Researcher: What stands out on this target is a single aspartate in an exposed loop, because several binder side chains converge on it. The target is a peptidyl-prolyl cis-trans isomerase from Adhaeribacter, an enzyme of the family that speeds the cis-trans switch of the bond before proline. The binder is a nanobody, and both chains are numbered sequentially.

Target sequence: MAKWIGNIFFCLWLALSAAYAQTDTTVTASGIKYVILQQGTGAKPTKNAQVRVNFTGKFKDGHIFDTSALDKKPLKVRLGRGEIIPAWEEILSLMQTGTKLIMVVPAQLGYGDKGLLSDEDGYTVPPGSDLIFEIELVDIKK

Starting nanobody: QVQLVESGGGLVQAEGSLRLSCLVSGDTIATKIIGWYRQAPGKQREFVARIRAMGTKEYADSVRGRFTISKDNSKKTLYLQMGSLQPEDTAVYYCRLYSYGRYWGQGTQVTVSS

In silico complex, binder last:
């Protein structure tokens, strides 16, 4: 009775985990983990493209540290000029226009062991923080 | 050593425009938080505008729609384009960078006459 129930419960748990793991989870060679929430059909950016993105960035505990919603418009960014964190350089180059995804960014592709100080006390990004982004590639500018 | 040097201040008539610059030496400004604060005579220093680490922009309500913050990462320069200036915008304007340390510039005077 107990062994049979335990085996069913374990198999059910593994099946649910496998189903979630099979829903487009990808790990890049650099260590970005992402899941496509909405697949776009437009062009991918070229290496020096200027693009517009919607995003929300948060920590693992769910606190939001930044979001394009504060400006009520997509953020304009340039690829290939070292003006954005390395994870964004990589992921945006892989996205077709119209794609929305969620990604987990290891700290070394974000702000590393140094983090970023806040204006007053403490940190805007604590040292060693992995970051979670929901990001949508809205369009490519010339 | 990180240094921030503001320029572009001066005397301007009400409704006029002015562009401030802040040159940063000793550090890069991409992916960091950089912005403008101001201090009017007899008042505490107050936030004006900033560019967050991801590149999003934030403005104080008193300047939203009139001021535009921007930067040039290759020139390590922060800008504040100020339009529709009013006498209450009179202040010393300070550049502020936070990265692995927190830094202030020495300020540039902006005076708006009626």
């Amino acid at each position: 009775m107990a062994k049979w129930i335990g085996n069913i419960f374990f198999c059910l748990w593994l099946a649910l985990s496998a189903a979630y793991a099979q829903t487009d989870t990808t790990v890049t060679a650099s260590g970005i983990k992402y899941v496509i929430l909405q697949q776009g059909t437009g062009a991918k950016p070229t290496k020096n493209a200027q693009v517009r993105v919607n995003f929300t960035g948060k920590f693992k505990d769910g606190h939001i540290f930044d979001t394009s919603a504060l400006d009520k418009k997509p953020l304009k960014v340039r690829l290939g000029r070292g003006e954005i964190i390395p994870a964004w350089e990589e992921i945006l180059s892989l996205m077709q226009t119209g794609t929305k995804l969620i990604m987990v960014v290891p700290a070394q592709l974000g702000y590393g062991d140094k983090g970023l100080l806040s204006d007053e006390d403490g940190y805007t990004v604590p040292p060693g923080s992995d970051l979670i982004f929901e990001i949508e590639l809205v369009d490519i500018k010339k | 050593q990180v240094q921030l040097v503001e320029s572009g201040g001066g005397l301007v008539q009400a409704e006029g425009s002015l562009r401030l610059s802040c040159l940063v030496s000793g550090d890069t400004i991409a992916t960091k938080i950089i912005g403008w604060y101001r201090q009017a005579p007899g008042k505490q220093r107050e936030f004006v505008a900033r560019i967050r680490a991801m590149g999003t922009k934030e403005y104080a309500d008193s300047v939203r729609g009139r001021f535009t913050i921007s930067k040039d990462n290759s020139k390590k320069t922060l800008y504040l384009q100020m339009g529709s200036l009013q006498p209450e915008d009179t202040a010393v304007y300070y550049c502020r960078l936070y990265s692995y340390g927190r830094y202030w510039g020495q300020g540039t005077q902006v005076t708006v006459s009626s």

Modeller: That aspartate is Asp119. In the starting model, the binder's Arg50 and Arg96 form salt bridges with it, Tyr37 hydrogen-bonds to it, and Arg102 reaches its backbone and that of Ser118, Glu120 and Gly122. Nearby, the binder's Met54 sits among Phe55, Phe65, Trp88 and Phe133 of the target. All of this, structures and changes in binding alike, is computed by a model; none of it has been observed in an experiment. Each mutant is built on the running best and replaces it only if predicted to be better.

Researcher: Start with T31G, K57T and E58D together. In CDR1, Thr31 packs against the target's Ile84, Ile85 and Tyr111. In CDR2, Lys57 makes a backbone hydrogen bond to Asp71, and Glu58 has no steady contact. How does this mutant rank against the running best?

Modeller: Far below it, by prediction. Gly31 only grazes Glu83, plausibly because it has no side chain to pack. Thr57 keeps the backbone bond to Asp71 and adds one from its side chain, while Asp58 still touches nothing. Arg96 also loses its bond to the backbone of Asp119. The three mutations can't be separated here.

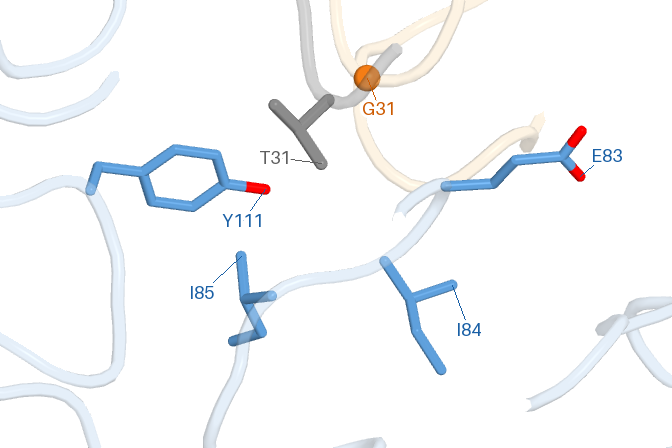
T31G, with the old side chain in gray, the new one in orange and the target's Glu83, Ile84, Ile85 and Tyr111 in blue. In every panel, a dashed line is a polar contact in that particular model; the text counts only contacts that most of the models share.

Researcher: Next, Y98V with R102T, both in CDR3. Tyr98 packs on Ser118 and Asp119; Arg102 packs on Leu117 and hydrogen-bonds along the loop backbone. What happens to complex formation?

Modeller: It is predicted to be strongly disfavoured. The model finds no placement it can trust, so there are no new contacts to read. Threonine is much shorter than arginine and probably can't reach as many backbone partners, though Y98V may share the blame.

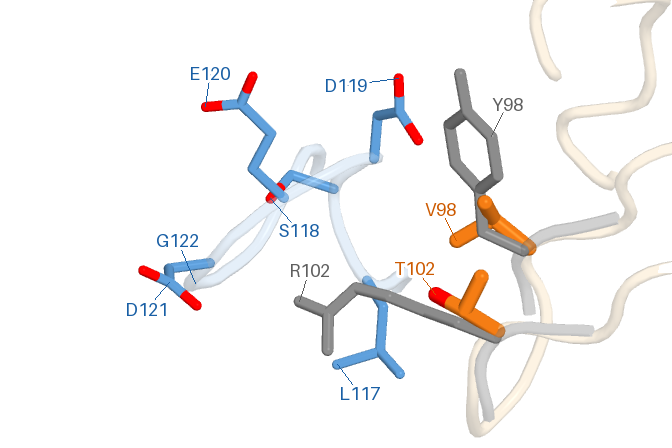
Y98V and R102T laid onto the earlier design's pose, beside Leu117, Ser118, Asp119 and Glu120 of the target.

Researcher: I33L alone, then. Ile33 in CDR1 packs on the target's Thr124. Better, worse or tie?

Modeller: Worse, by a wide predicted margin. Leu33 merely brushes Leu117 and Asp119. Tyr98 gains a hydrogen bond to Asp119, but Arg96 loses both its salt bridge and its backbone contact there, and Ser99 loses its backbone pairing with Leu117. The lost charge pairing is a likely reason, and this mutation stands alone.

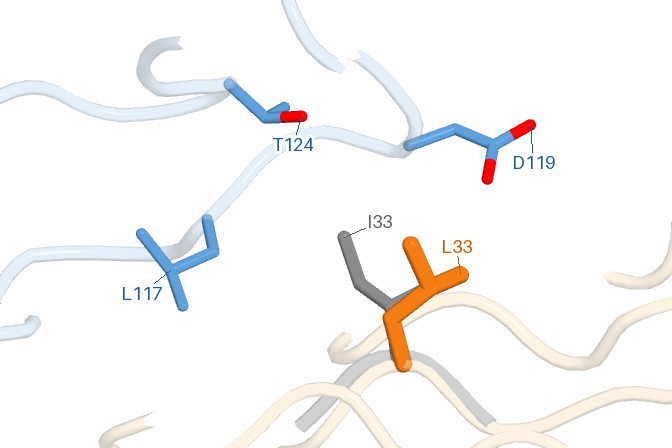
I33L, with the target's Leu117, Asp119 and Thr124.

Researcher: T56S with R102F. Thr56 in CDR2 packs on Phe55 and Asp66 and hydrogen-bonds to Asp66; Arg102 still spans the loop. Where does this mutant rank?

Modeller: Well below the running best, as predicted. Again the pose is too uncertain to yield contacts. Phenylalanine's side chain can't hydrogen-bond, so it probably can't stand in for Arg102, but T56S is changed at the same time.

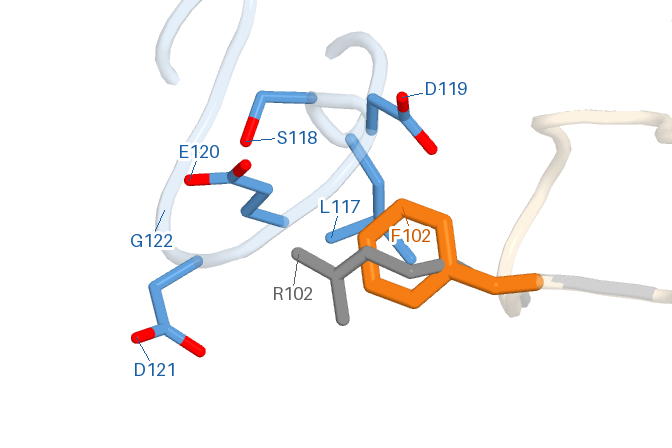
R102F laid onto the earlier design's pose, beside Leu117, Ser118, Asp119 and Glu120 of the target.

Researcher: Now T56R, Y100E and R102Y. Thr56 and Arg102 have the contacts just described, and Tyr100 in CDR3 packs on the target's Lys114. Is the complex favoured?

Modeller: The prediction is strongly disfavoured, despite some attractive new contacts. Arg56 forms salt bridges with Asp66 and Asp71, and Glu100 forms one with Lys114. But Tyr102 hydrogen-bonds only to the backbone of Ser118, and Arg52 and Met54 stop packing on Asp66. The narrower reach of Tyr102 may outweigh the new charge pairs; the combination can't prove it.

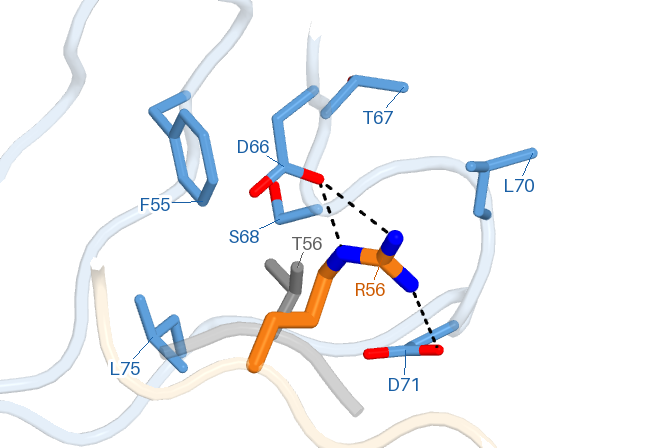
T56R, with the target's Asp66, Leu70, Asp71 and Leu75 among the residues drawn.

Researcher: K32W with M54F. Lys32 in CDR1 barely meets Leu116, whereas Met54 in CDR2 fills the greasy pocket and also touches Asp66 and Ile85. Which tag fits?

Modeller: Worse, and predicted to be much worse. No reliable pose emerges. Phenylalanine is stiffer than methionine and may adapt less well to the pocket, but K32W could contribute too.

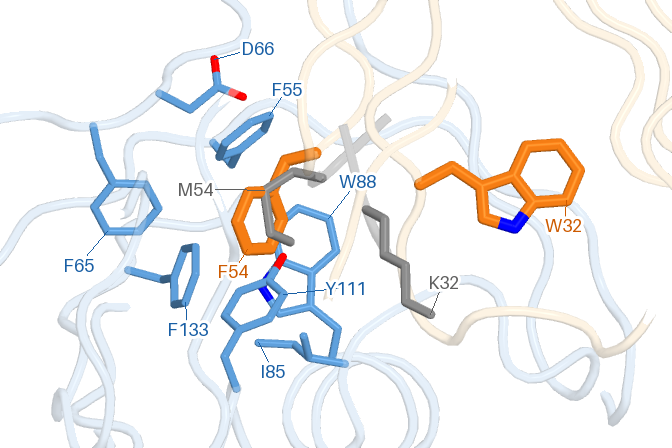
K32W and M54F, with the target's Phe55, Trp88, Tyr111 and Phe133 among the residues drawn.

Researcher: T56Y with S99T. Thr56 holds Asp66, and Ser99 in CDR3 pairs backbone to backbone with Leu117. How does it rank?

Modeller: Far below the running best in the predictions, once more without a dependable pose. Tyrosine is much bulkier than threonine, which may make position 56 crowded. Nothing here tells the two mutations apart.

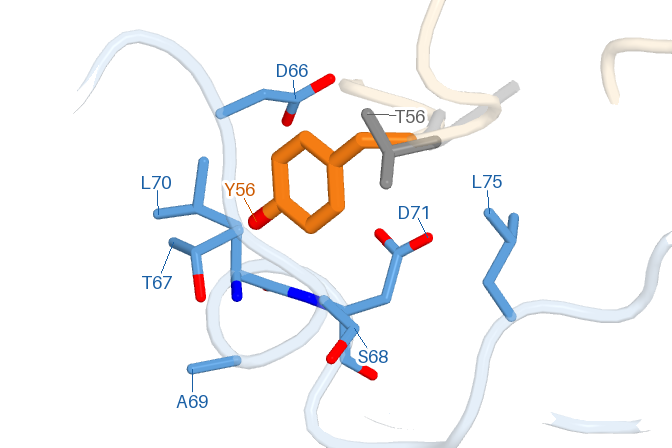
T56Y laid onto the earlier design's pose, beside Asp66, Leu70, Asp71 and Leu75 of the target.

Researcher: A53D with Y98F. Ala53 in CDR2 packs on the target's Tyr111, and Tyr98 on Ser118 and Asp119. What is expected for the complex?

Modeller: It is expected to be strongly disfavoured. Asp53 hydrogen-bonds to Tyr111 and packs on Leu116, but it also brings a negative charge close to the target's Asp66, and that repulsion is a plausible cost. Phe98 keeps Tyr98's packing. Elsewhere, Arg96 loses its bond to the backbone of Asp119, and Ser99 its pairing with Leu117.

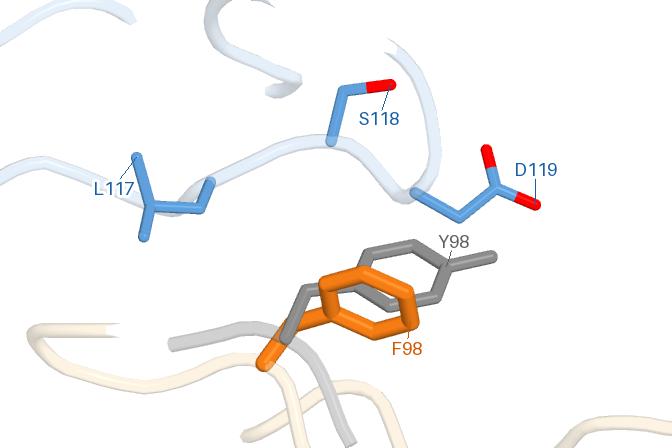
Y98F, with the target's Leu117, Ser118 and Asp119.

Researcher: K32Y with R96G. Lys32 does little, but Arg96 in CDR3 has a salt bridge to Asp119 and a hydrogen bond to its backbone. Better, worse or tie?

Modeller: Worse, with a large predicted drop and no pose worth reading. Glycine has no charge to offer Asp119, which is the likelier problem, although K32Y comes along with it.

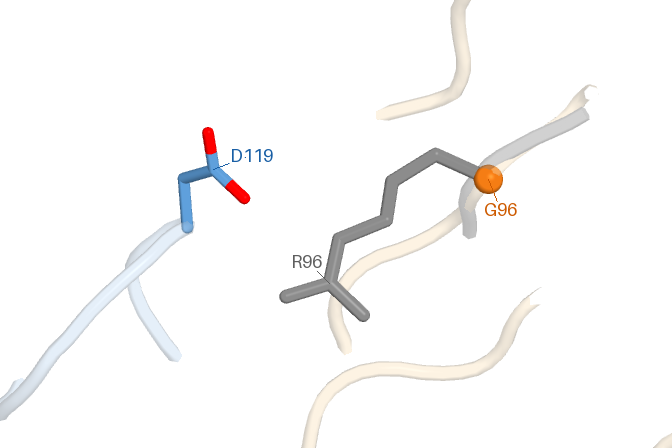
R96G laid onto the earlier design's pose, beside Asp119 of the target.

Researcher: M54Y by itself, in the same pocket of Phe55, Phe65, Trp88 and Phe133. Where does it rank?

Modeller: Far below the running best, by prediction, and with no settled pose. With only one mutation, the drop belongs to position 54. Tyrosine is bulkier and more polar than methionine, so it probably suits this greasy pocket less well.

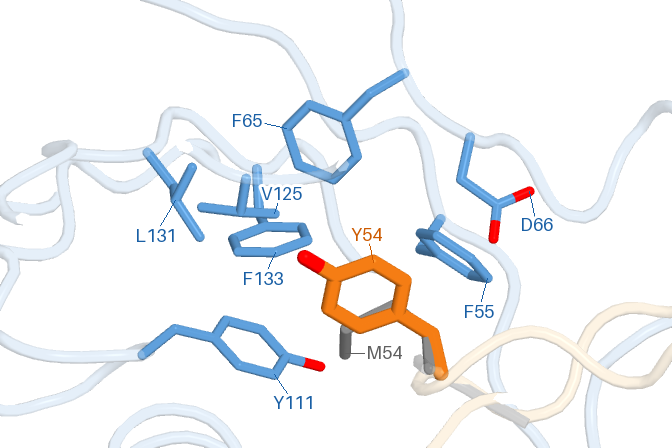
M54Y, with the target's Phe55, Phe65, Tyr111 and Phe133 among the residues drawn.

Researcher: Y98V with Y100E. Tyr98 packs on Ser118 and Asp119, Tyr100 on Lys114. Is complex formation helped?

Modeller: It is predicted to be favoured, so both mutations enter the running best. Val98 packs on Leu117 and Asp119. Glu100 still packs on Lys114 and now forms a salt bridge with it, a sensible match of opposite charges. Arg102 gives up its bond to the backbone of Asp119, while Tyr37 gains packing on that residue. How the benefit divides between the two is unresolved.

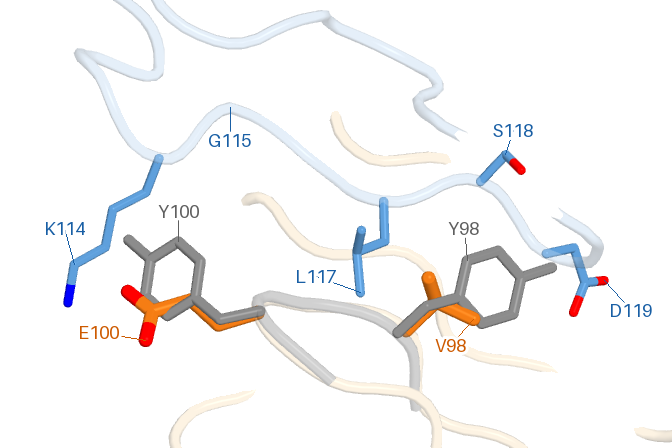
Y98V and Y100E, with the target's Lys114, Leu117, Ser118 and Asp119.

Researcher: From there, M54L, V98Y and E100S. Met54 is in its pocket, Val98 packs on Leu117 and Asp119, and Glu100 pairs with Lys114. Which tag?

Modeller: Worse, on the prediction. Leu54 stays in the pocket but leaves Asp66, Tyr98 hydrogen-bonds to Asp119, and Ser100 just skims Leu117. Serine carries no charge, so the salt bridge to Lys114 is gone; Arg96 loses its hold on Asp119 too. Any of the three mutations could be responsible.

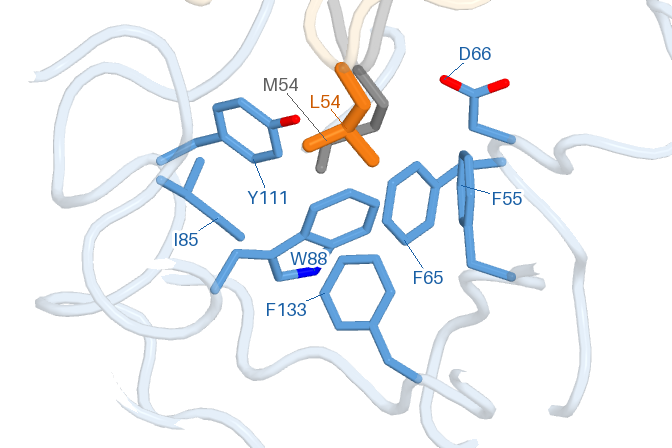
M54L, with the target's Phe55, Asp66, Trp88 and Phe133 among the residues drawn.

Researcher: K57T alone. In the running best, Lys57 has only a glancing contact with Asp71. How does the mutant rank?

Modeller: Above the running best, by prediction, so K57T is kept. Thr57 hydrogen-bonds to Asp71 through both its backbone and its side chain. A short, polar side chain seems to suit this spot. Ala53 also gains packing on Tyr111 and Leu116.

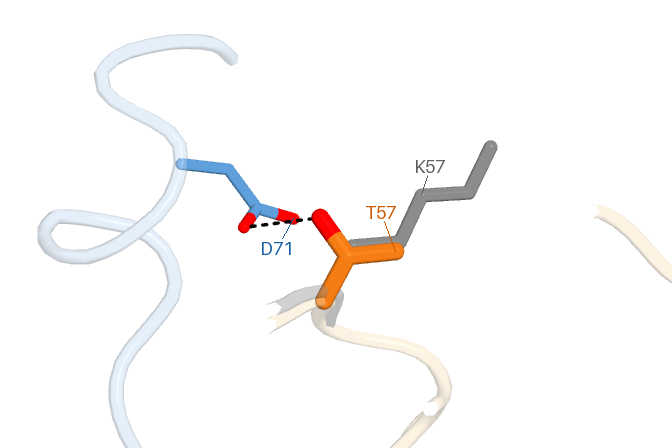
K57T, with the target's Asp71.

Researcher: T56P with V98Y. Thr56 packs on Phe55 and Asp66 and hydrogen-bonds to Asp66; Val98 packs on Leu117 and Asp119. What does the model expect?

Modeller: Complex formation strongly disfavoured. Neither Pro56 nor Tyr98 keeps a steady contact with the target. Proline has no hydroxyl to offer Asp66, a probable part of the loss, but V98Y is present as well.

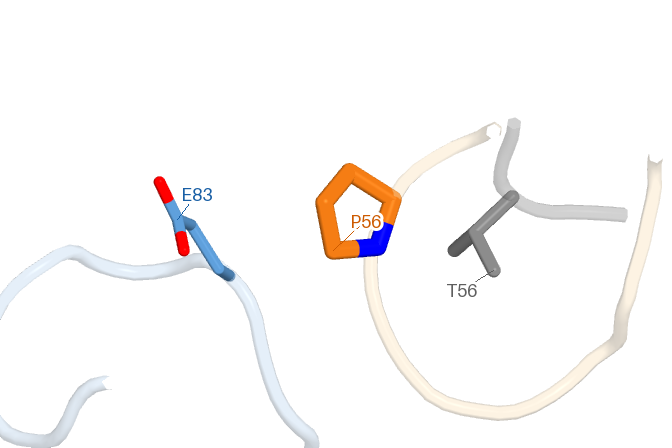
T56P, with the old binder laid onto the new pose and the target's Glu83 drawn.

Researcher: E58D alone, where Glu58 touches nothing steadily?

Modeller: Tie, as far as the model can tell, and the running best stays. Asp58 has no steady contact either, and the charge is unchanged, so little difference is expected.

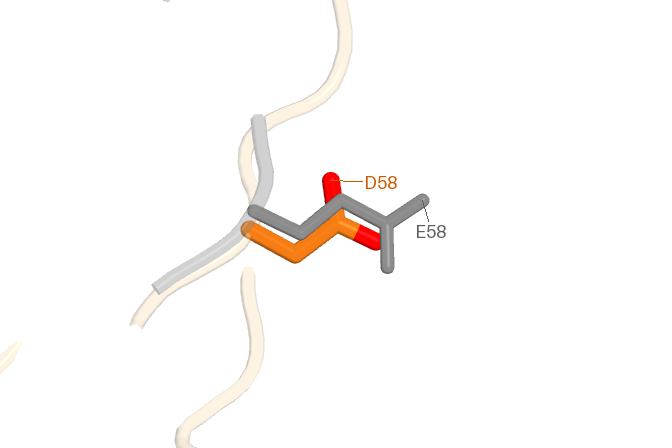
E58D, with no target residue close enough to be drawn.

Researcher: T31G, K32Y and I33L together in CDR1. Thr31 now packs on Ile84 and Ile33 on Leu116, while Lys32 has no steady contact. Above or below the running best?

Modeller: Above it, by prediction, and all three mutations are carried forward. The contacts don't explain why: Gly31 and Leu33 make only light touches, Tyr32 makes none that lasts, and some packing by Ala53 and Val98 disappears. The gain belongs to the trio, not to any one member.

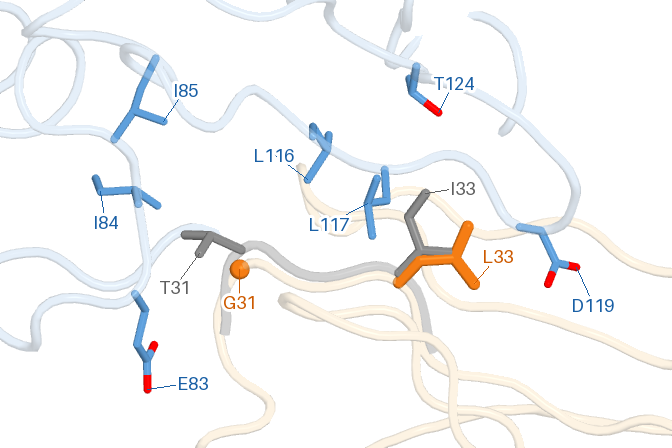
T31G and I33L, with the target's Glu83, Ile84, Leu116 and Asp119 among the residues drawn.

Researcher: Last, G101A in CDR3. Gly101 lightly touches Leu117. Does it change complex formation?

Modeller: It is predicted to leave it essentially unaffected, so G101A is not adopted. Ala101 makes the same light contact. Arg102 stops packing on Leu117, with no visible penalty; the added methyl group is small.

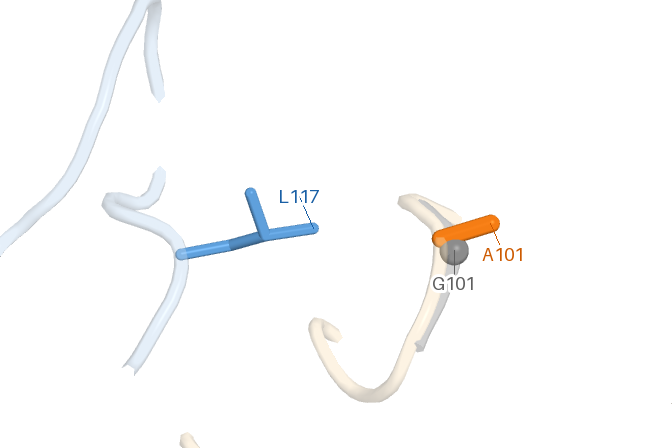
G101A, with the target's Leu117.

Researcher: Which design is the overall best, then?

Modeller: The one carrying T31G, K32Y, I33L, K57T, Y98V and Y100E. It is predicted to bind far better than the start, though whether it really binds is unknown.

Final nanobody: QVQLVESGGGLVQAEGSLRLSCLVSGDTIAGYLIGWYRQAPGKQREFVARIRAMGTTEYADSVRGRFTISKDNSKKTLYLQMGSLQPEDTAVYYCRLVSEGRYWGQGTQVTVSS

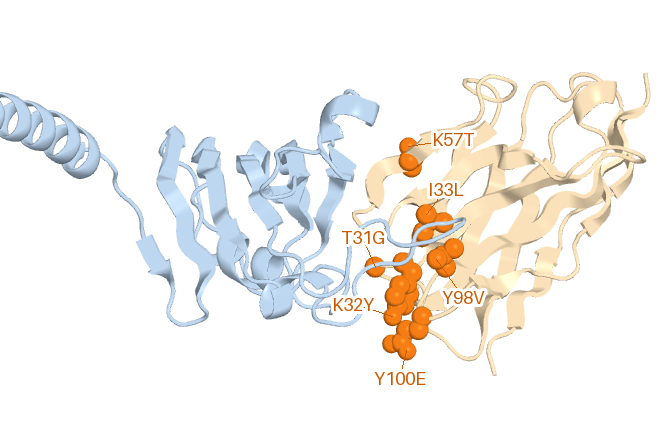
The whole final complex, with the target in pale blue, the binder in pale orange and the side chains that differ from the start as orange spheres.

Researcher: So what does this target want from a binder?

Modeller: The predictions favor positive charge around Asp119. Arg50 and Arg96 pair with it, and Arg102 holds the neighbouring backbone. Replacing Arg102 with Thr, Phe or Tyr, or Arg96 with Gly, always accompanies a large predicted loss, though never as the only mutation; Arg50 is untested.

Position 54 wants a flexible, greasy side chain. Methionine is favored, Tyr fails alone, and Phe and Leu do poorly in company. At 56, threonine suits Phe55 and Asp66; Ser, Arg, Tyr and Pro all appear in losing combinations. At 57, a small hydrogen-bonding residue suits Asp71: threonine helps on its own, yet it can't rescue the first mutant.

At 100, a negative charge matches Lys114, but Glu100 appears in both a losing and a winning combination, so it needs the right surroundings. Valine at 98 is equally dependent on its partners. Avoid a negative charge at 53, near Asp66, with the caveat that A53D is only seen beside Y98F.

CDR1 calls for caution: I33L hurts alone in the starting design but belongs to a favorable trio later. Positions 58 and 101 tolerate the small changes tried, so the predictions favor spending effort elsewhere.